The target was a DUF4304 domain-containing protein from Pseudomonadota.

Target sequence: MDAESFIASIHPLLKASGFKKSNATWRKDQGESVAVFNVQKSPWGGGAYCLNMGVYFHALGSEASPTESKCHVQRRLDVDSPASVVEAATEWFHARASLQGAALLAEADSKKGLVFHAVRTAASA

Starting minibinder sequence: LSKSAKEVLKDEDLVLSYVNGNPIVREILDKYAKERNLYDAESIYKAAIEVLKELKKNMEEVKKIVKDEDILKLIEGV

The two are predicted to dock like this:
Amino acid sequence: MDAESFIASIHPLLKASGFKKSNATWRKDQGESVAVFNVQKSPWGGGAYCLNMGVYFHALGSEASPTESKCHVQRRLDVDSPASVVEAATEWFHARASLQGAALLAEADSKKGLVFHAVRTAASA
Amino acid sequence: LSKSAKEVLKDEDLVLSYVNGNPIVREILDKYAKERNLYDAESIYKAAIEVLKELKKNMEEVKKIVKDEDILKLIEGV
């Protein structure tokens, strides 16, 4: 499935989950945080793409509509069916909706994504 | 850049935000980290600095494919 077909297929599923789309980025306010999903097309062409997830915490920054690269926790998903991706992403976002939840998960499994230093510092305070 | 290149390069979170914001440099870092089984923020930060240093060695070729002025300033400043 190419990037455009994936975007077209996942969009209604993410919308049904409460996300709002801007370009190839979907955002959902979770109260303490913004969940961010992004389809990143390969810069070398050929139709390859990556699936990026992030959570941006309002306590750590002032972006209302953050890009995924600015998120304080980030993870890449393997390409799969849109329904499977939404299911995996929804679970990942919900578990990290709070700063304390994100910090606990970072301590438990550091191989499951990138966690910014600011998350660990704030959780220890 | 929101700060000088020197200041950004010392900030673990900020440098990763800029590197991951550029798709070319991000894919290079992702491959570098995967090959070395790096997964924690400190190791990824150190890897990002090494990637930027390697890109600096080939700046003329890098400028042909990377057009983002912010990341180019970081590459130049590392």

Every structure and binding outcome here was computed, not measured.

The first mutant was N20K+I65K. Predicted verdict: a greatly improved binder. In helix 2, N20 had only grazed target S69, Q74 and L114, whereas the longer lysine hydrogen-bonded to Q74. In helix 5, K65 rested against target W44, where I65 had lacked a steady partner. Elsewhere, binder D40 gained contact with target K111, and binder D13 lost a hydrogen bond to the target backbone at A118. Either lysine could have supplied the gain, and both were carried into the baseline, the best design so far.

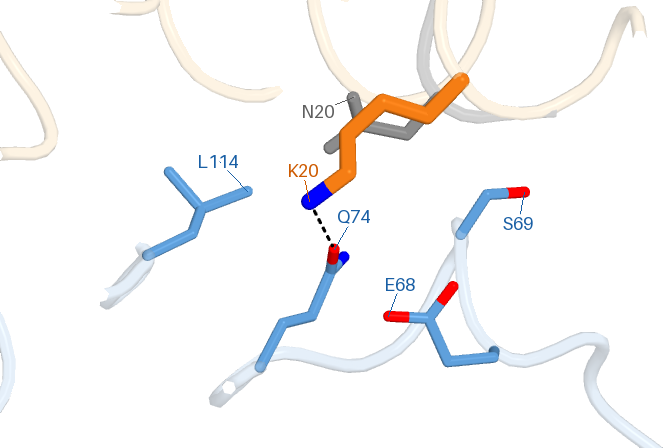
N20K, with the old side chain in gray, the new one in orange, and target E68, S69, Q74 and L114 in blue. In every panel, a dashed line is a polar contact in that particular model; the text counts only contacts that most of the models share.

E27F+K65E was predicted to destabilize the complex severely. Binder E27 had hydrogen-bonded to target S42 and lain against P43 and W44, the tryptophan that binder K65 also touched. Phenylalanine could not make that bond, and glutamate probably suited an aromatic ring less well than lysine. The mutant had no reliable placement on the target.

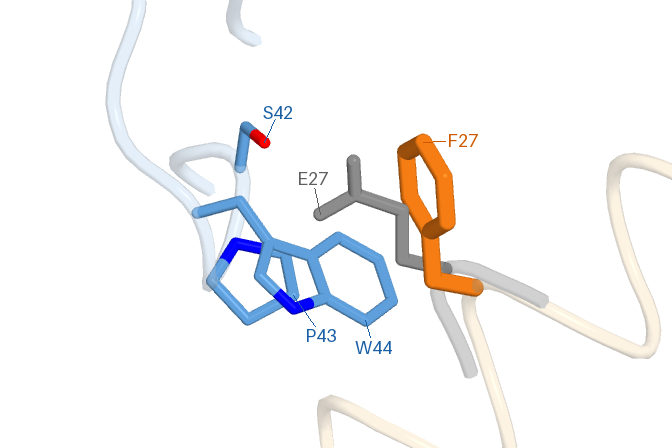
E27F beside target S42, P43 and W44.

The D13I mutant was predicted to bind far less tightly than the baseline. In helix 2, D13 had touched target F116 and hydrogen-bonded to the backbone of H117. An isoleucine side chain cannot accept a hydrogen bond, which may explain why no convincing complex emerged.

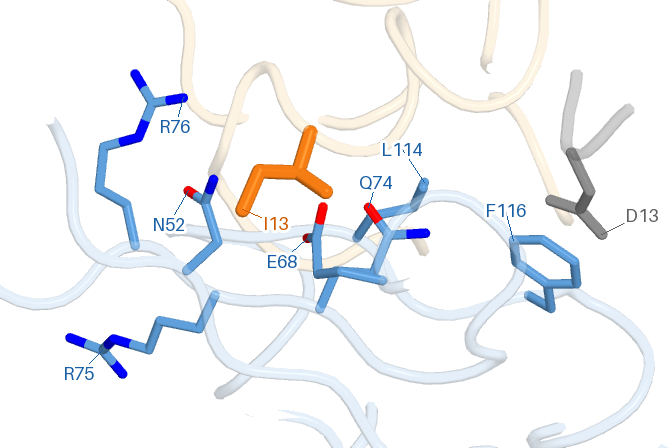
D13I laid onto the earlier design's pose, with target residues including Q74, L114 and F116.

Next came S2E+K10E. Predicted verdict: an equivalent binder. Neither the loop position nor the helix 1 position engaged the target steadily, before or after the added negative charge. The baseline stood.

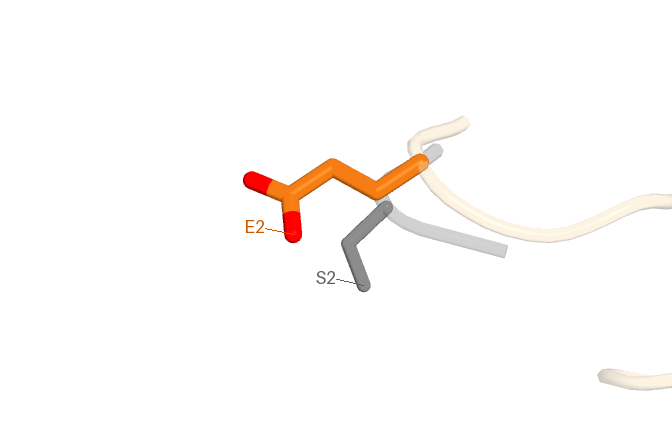
S2E, with no target residue close enough to draw.

K20Y strongly destabilized the modelled complex. It removed the lysine that bonded to target Q74 and left the binding mode uncertain. Tyrosine can also donate a hydrogen bond, but its rigid ring probably fitted poorly where asparagine and the flexible lysine had been accommodated.

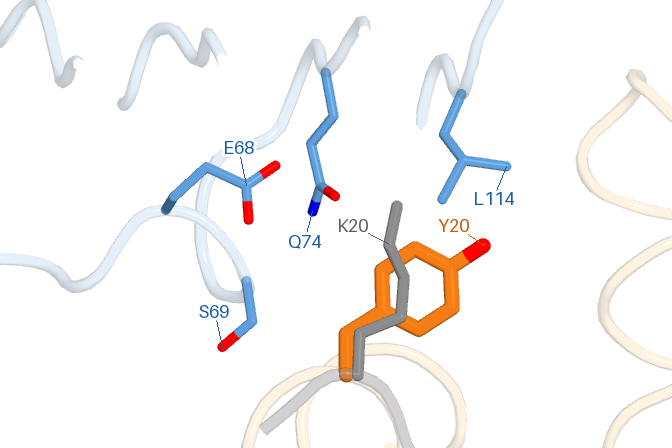
K20Y beside target E68, S69, Q74 and L114.

The E12I+R26E+K65V mutant was expected to bind much more weakly than the baseline. Binder E12 had touched target H117, and binder K65 had touched target W44. In helix 3, R26 had hydrogen-bonded to target Q40 and formed a salt bridge with E68. Putting a negative charge beside E68 was a plausible reason that no dependable pose remained, though the mutations were not separated.

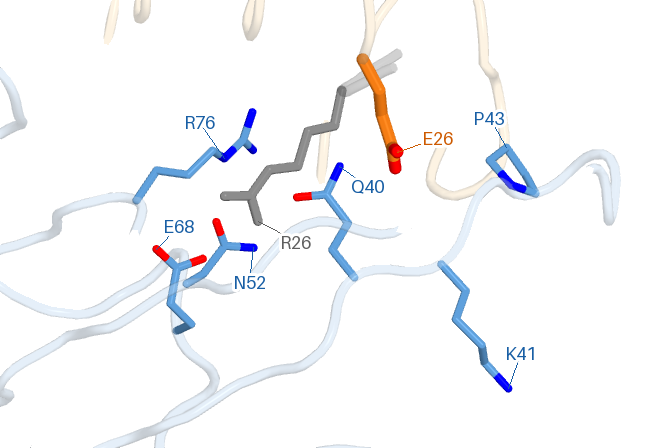
R26E laid onto the earlier design's pose, with target residues including Q40, E68 and R76.

For D13G, the computed verdict was a badly impaired binder. Glycine removed the side chain that met target F116 and H117, and may also have loosened helix 2. Neither glycine nor isoleucine gave a credible complex, which pointed to a need for the aspartate's hydrogen bonding.

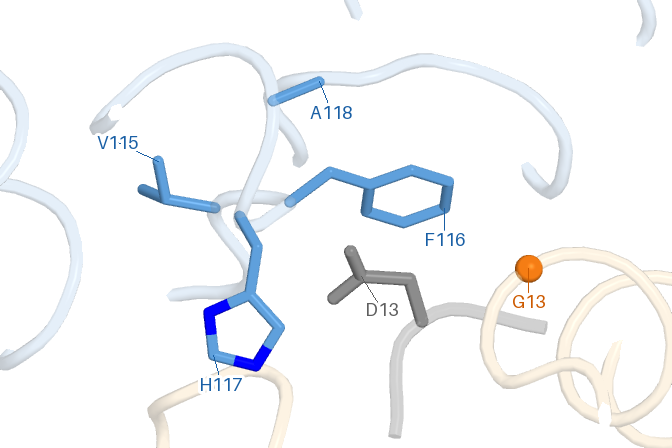
D13G beside target V115, F116, H117 and A118.

K10E+K73E+G77A was predicted to stabilize the complex and became the baseline. None of these positions held the target before or after, so contacts did not explain the gain. Alanine favors a helix more than glycine does and may have firmed up helix 6, but G77A was never tried alone.

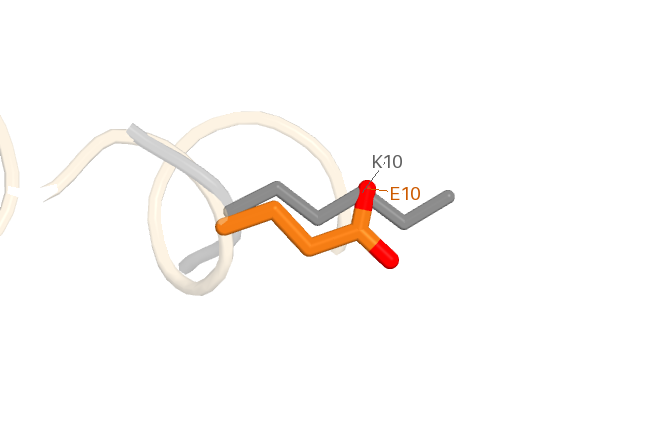
K10E, with no target residue within drawing range.

The E12G+R26M+D30E mutant had far weaker predicted binding than the new baseline. Glycine gave up the side chain touching target H117, and methionine could not reproduce arginine's polar links to target Q40 and E68. In helix 3, D30 had bonded to target Q40 and paired with R76; glutamate kept the charge but lengthened its reach. With no trustworthy pose, the blame could not be divided.

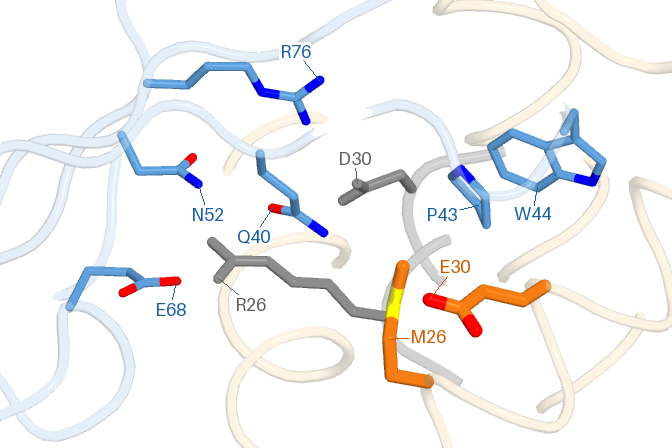
R26M and D30E, with target residues including Q40, E68 and R76.

E27N followed. Predicted verdict: about as good a binder. The shorter, neutral side chain in helix 3 still touched target P43 but lost the bond to S42. Binder K20 and I44 also lost contact with target L114, as did binder P23 with target P43. The baseline was kept, but neither E27's charge nor its bond seemed essential. The earlier E27F+K65E result therefore more likely reflected the bulky ring or K65E.

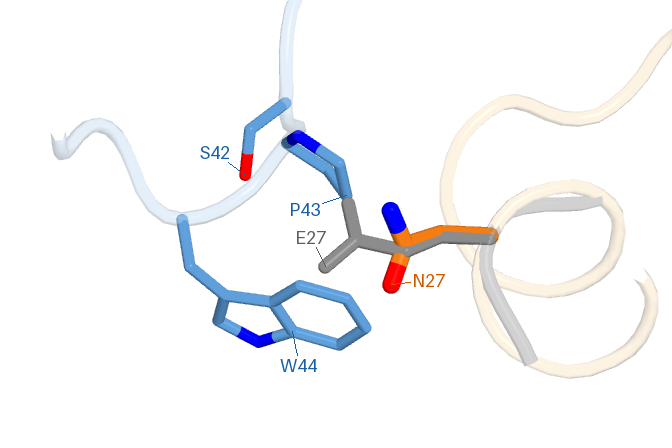
E27N beside target S42, P43 and W44.

E60P destabilized the computed complex. Neither residue made lasting contact with the target. Proline lacks the backbone hydrogen that a helix uses for bonding, so the cost probably came from disturbing helix 5.

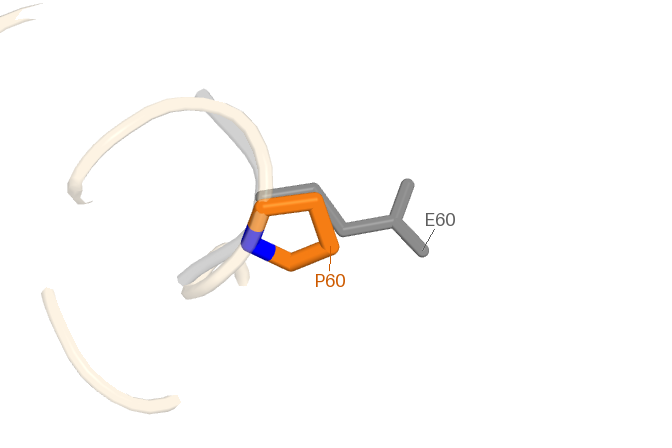
E60P, with no target residue near enough to show.

The G21S+Y39S+E76D mutant was predicted to bind less tightly than the baseline. Binder position 21 still only brushed target S69, and binder position 76 remained unengaged. In the binder loop, S39 kept the backbone bond to target G113, and both S39 and D40 gained bonds to the backbone of target K111. However, binder K20, A41 and I44 all lost their packing against target L114. That lost nonpolar contact may have outweighed the new hydrogen bonds.

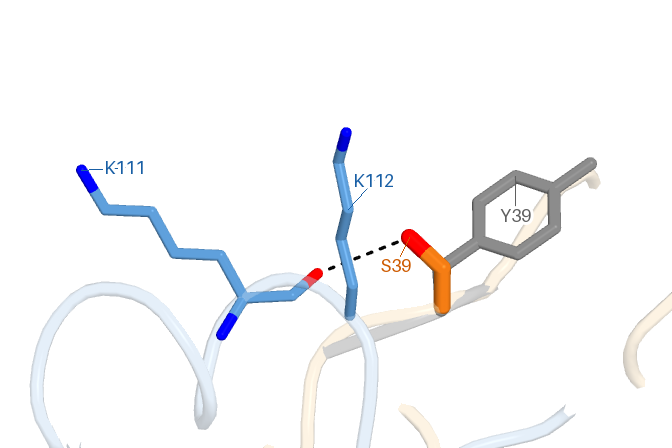
Y39S beside target K111 and K112.

For R26H, the predicted verdict was a severely impaired binder. Histidine, shorter and mostly neutral, was unlikely to span target Q40 and E68 as arginine had, and no clear binding mode emerged. This single mutation showed that position 26 mattered on its own.

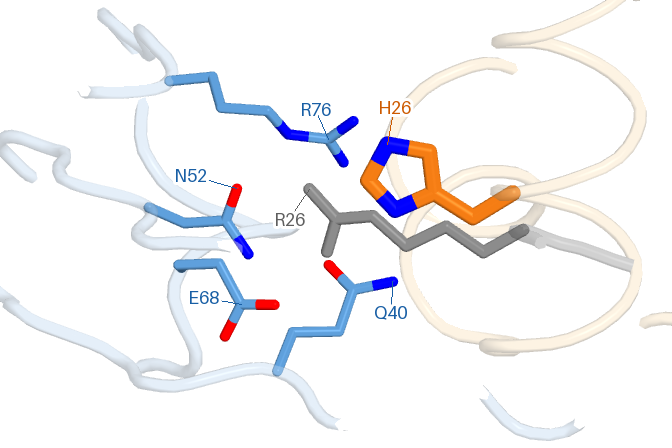
R26H beside target Q40, N52, E68 and R76.

E12D+A41E+I44R was computed to destabilize the complex. Binder D12 kept the contact with target H117 and added a hydrogen bond, while binder D13 lost one to that residue. In helix 4, E41 gained a bond to the backbone of target V115 but lost alanine's backbone bond to G113. R44 gave up isoleucine's contact with target L114, which binder K20 also left. A charged side chain was probably a poor partner for that leucine, although I44R was not isolated.

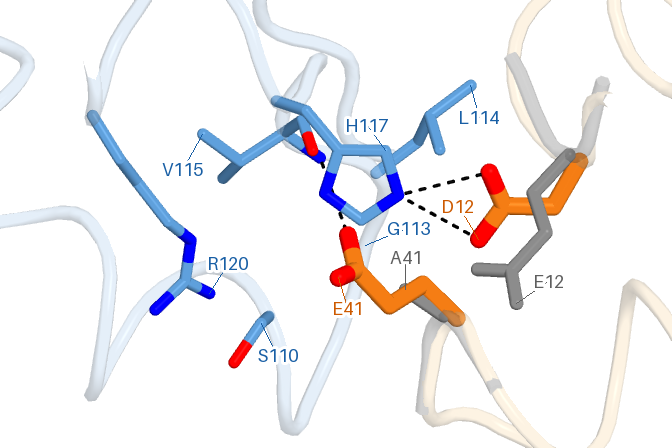
A41E and E12D, with target residues including S110, L114, V115 and H117.

The R26A mutant was predicted to bind far more weakly than the baseline. Alanine could make neither the bond to target Q40 nor the salt bridge to E68, and the binder could not be placed with confidence. Arginine had sat near the like-charged target R76, but its favorable contacts apparently more than repaid that repulsion.

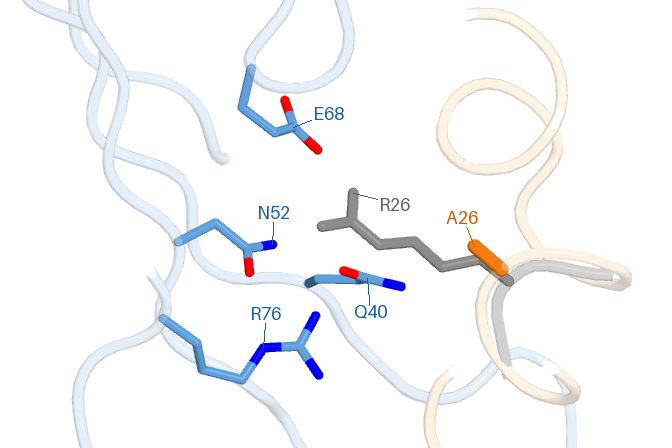
R26A beside target Q40, N52, E68 and R76.

A33L stabilized the predicted complex and joined the baseline. Neither alanine nor leucine at this helix 3 position steadily touched the target. Elsewhere, binder E12 gained a hydrogen bond to target H117, binder D13 exchanged one to H117 for one to the target backbone at A118, and binder Y39 settled against target K112. Binder S17 lost its bond to the backbone of target S69. Leucine may have acted indirectly, by adjusting the binder's own packing.

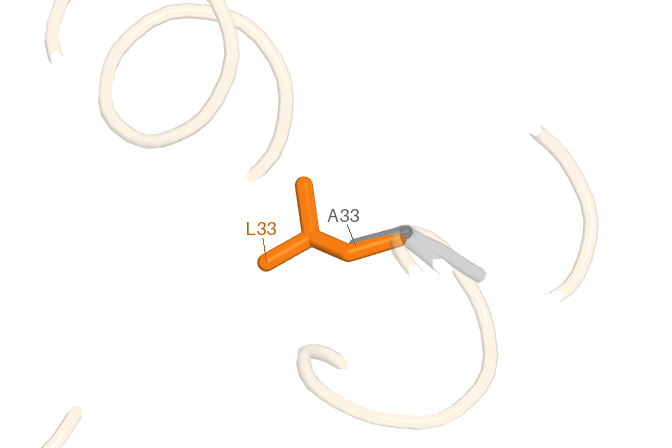
A33L, with no target residue close enough to appear.

The E12R+Y39F+D40S mutant was expected to bind less tightly than this baseline. Binder R12 left target H117 for the backbone of V115, while binder D13 lost its packing against H117 and its bond to target A118. In the loop, F39 retained tyrosine's contacts, and S40 added a backbone bond to target K111. Binder S17 regained its bond to target S69, but binder K20 slipped off target L114. The disturbance around H117 was a plausible cause, though no mutation could be singled out.

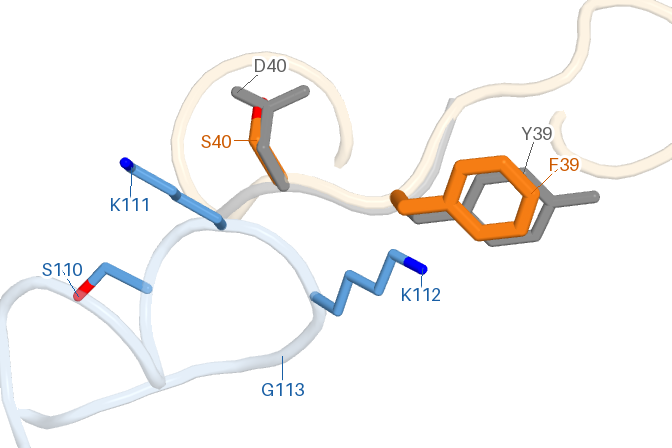
D40S and Y39F beside target S110, K111, K112 and G113.

The best design overall carried K10E+N20K+A33L+I65K+K73E+G77A. It was predicted to bind far better than the start, through a confidently modelled interface.

Final sequence: LSKSAKEVLEDEDLVLSYVKGNPIVREILDKYLKERNLYDAESIYKAAIEVLKELKKNMEEVKKKVKDEDILELIEAV

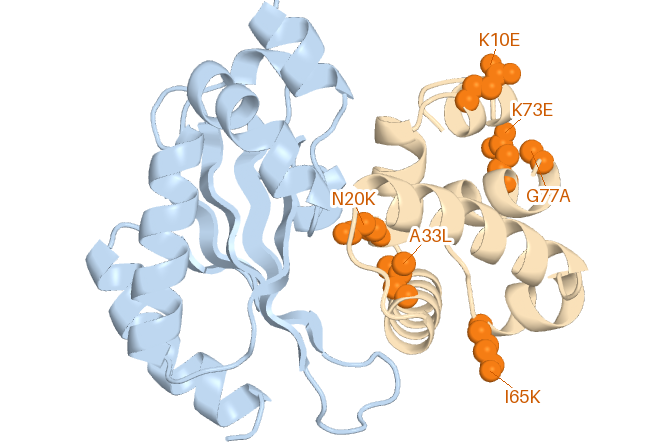
The whole final complex, with the target in pale blue, the binder in pale orange, and side chains that differ from the start as orange spheres.

Against this target, the predictions most clearly favored three polar side chains on the binder: aspartate at 13 for the target backbone at H117 and A118, lysine at 20 for target Q74, and arginine at 26 for target Q40 and E68. Binder E12 beside target H117 and binder D30 opposite target R76 supported them, though both were changed only in combinations.

The favored design also covered target L114 with the nonpolar binder residues L16, A41 and I44, and laid binder I24 against target P43 and W44. Binder position 27 tolerated a smaller polar side chain, and binder K65 no longer made steady contact in the final model. Mutations away from the interface could help as well. The predictions disfavored replacing the binder's D13 or R26, putting tyrosine at 20, placing proline in helix 5, and combinations that traded packing around target L114 for new hydrogen bonds.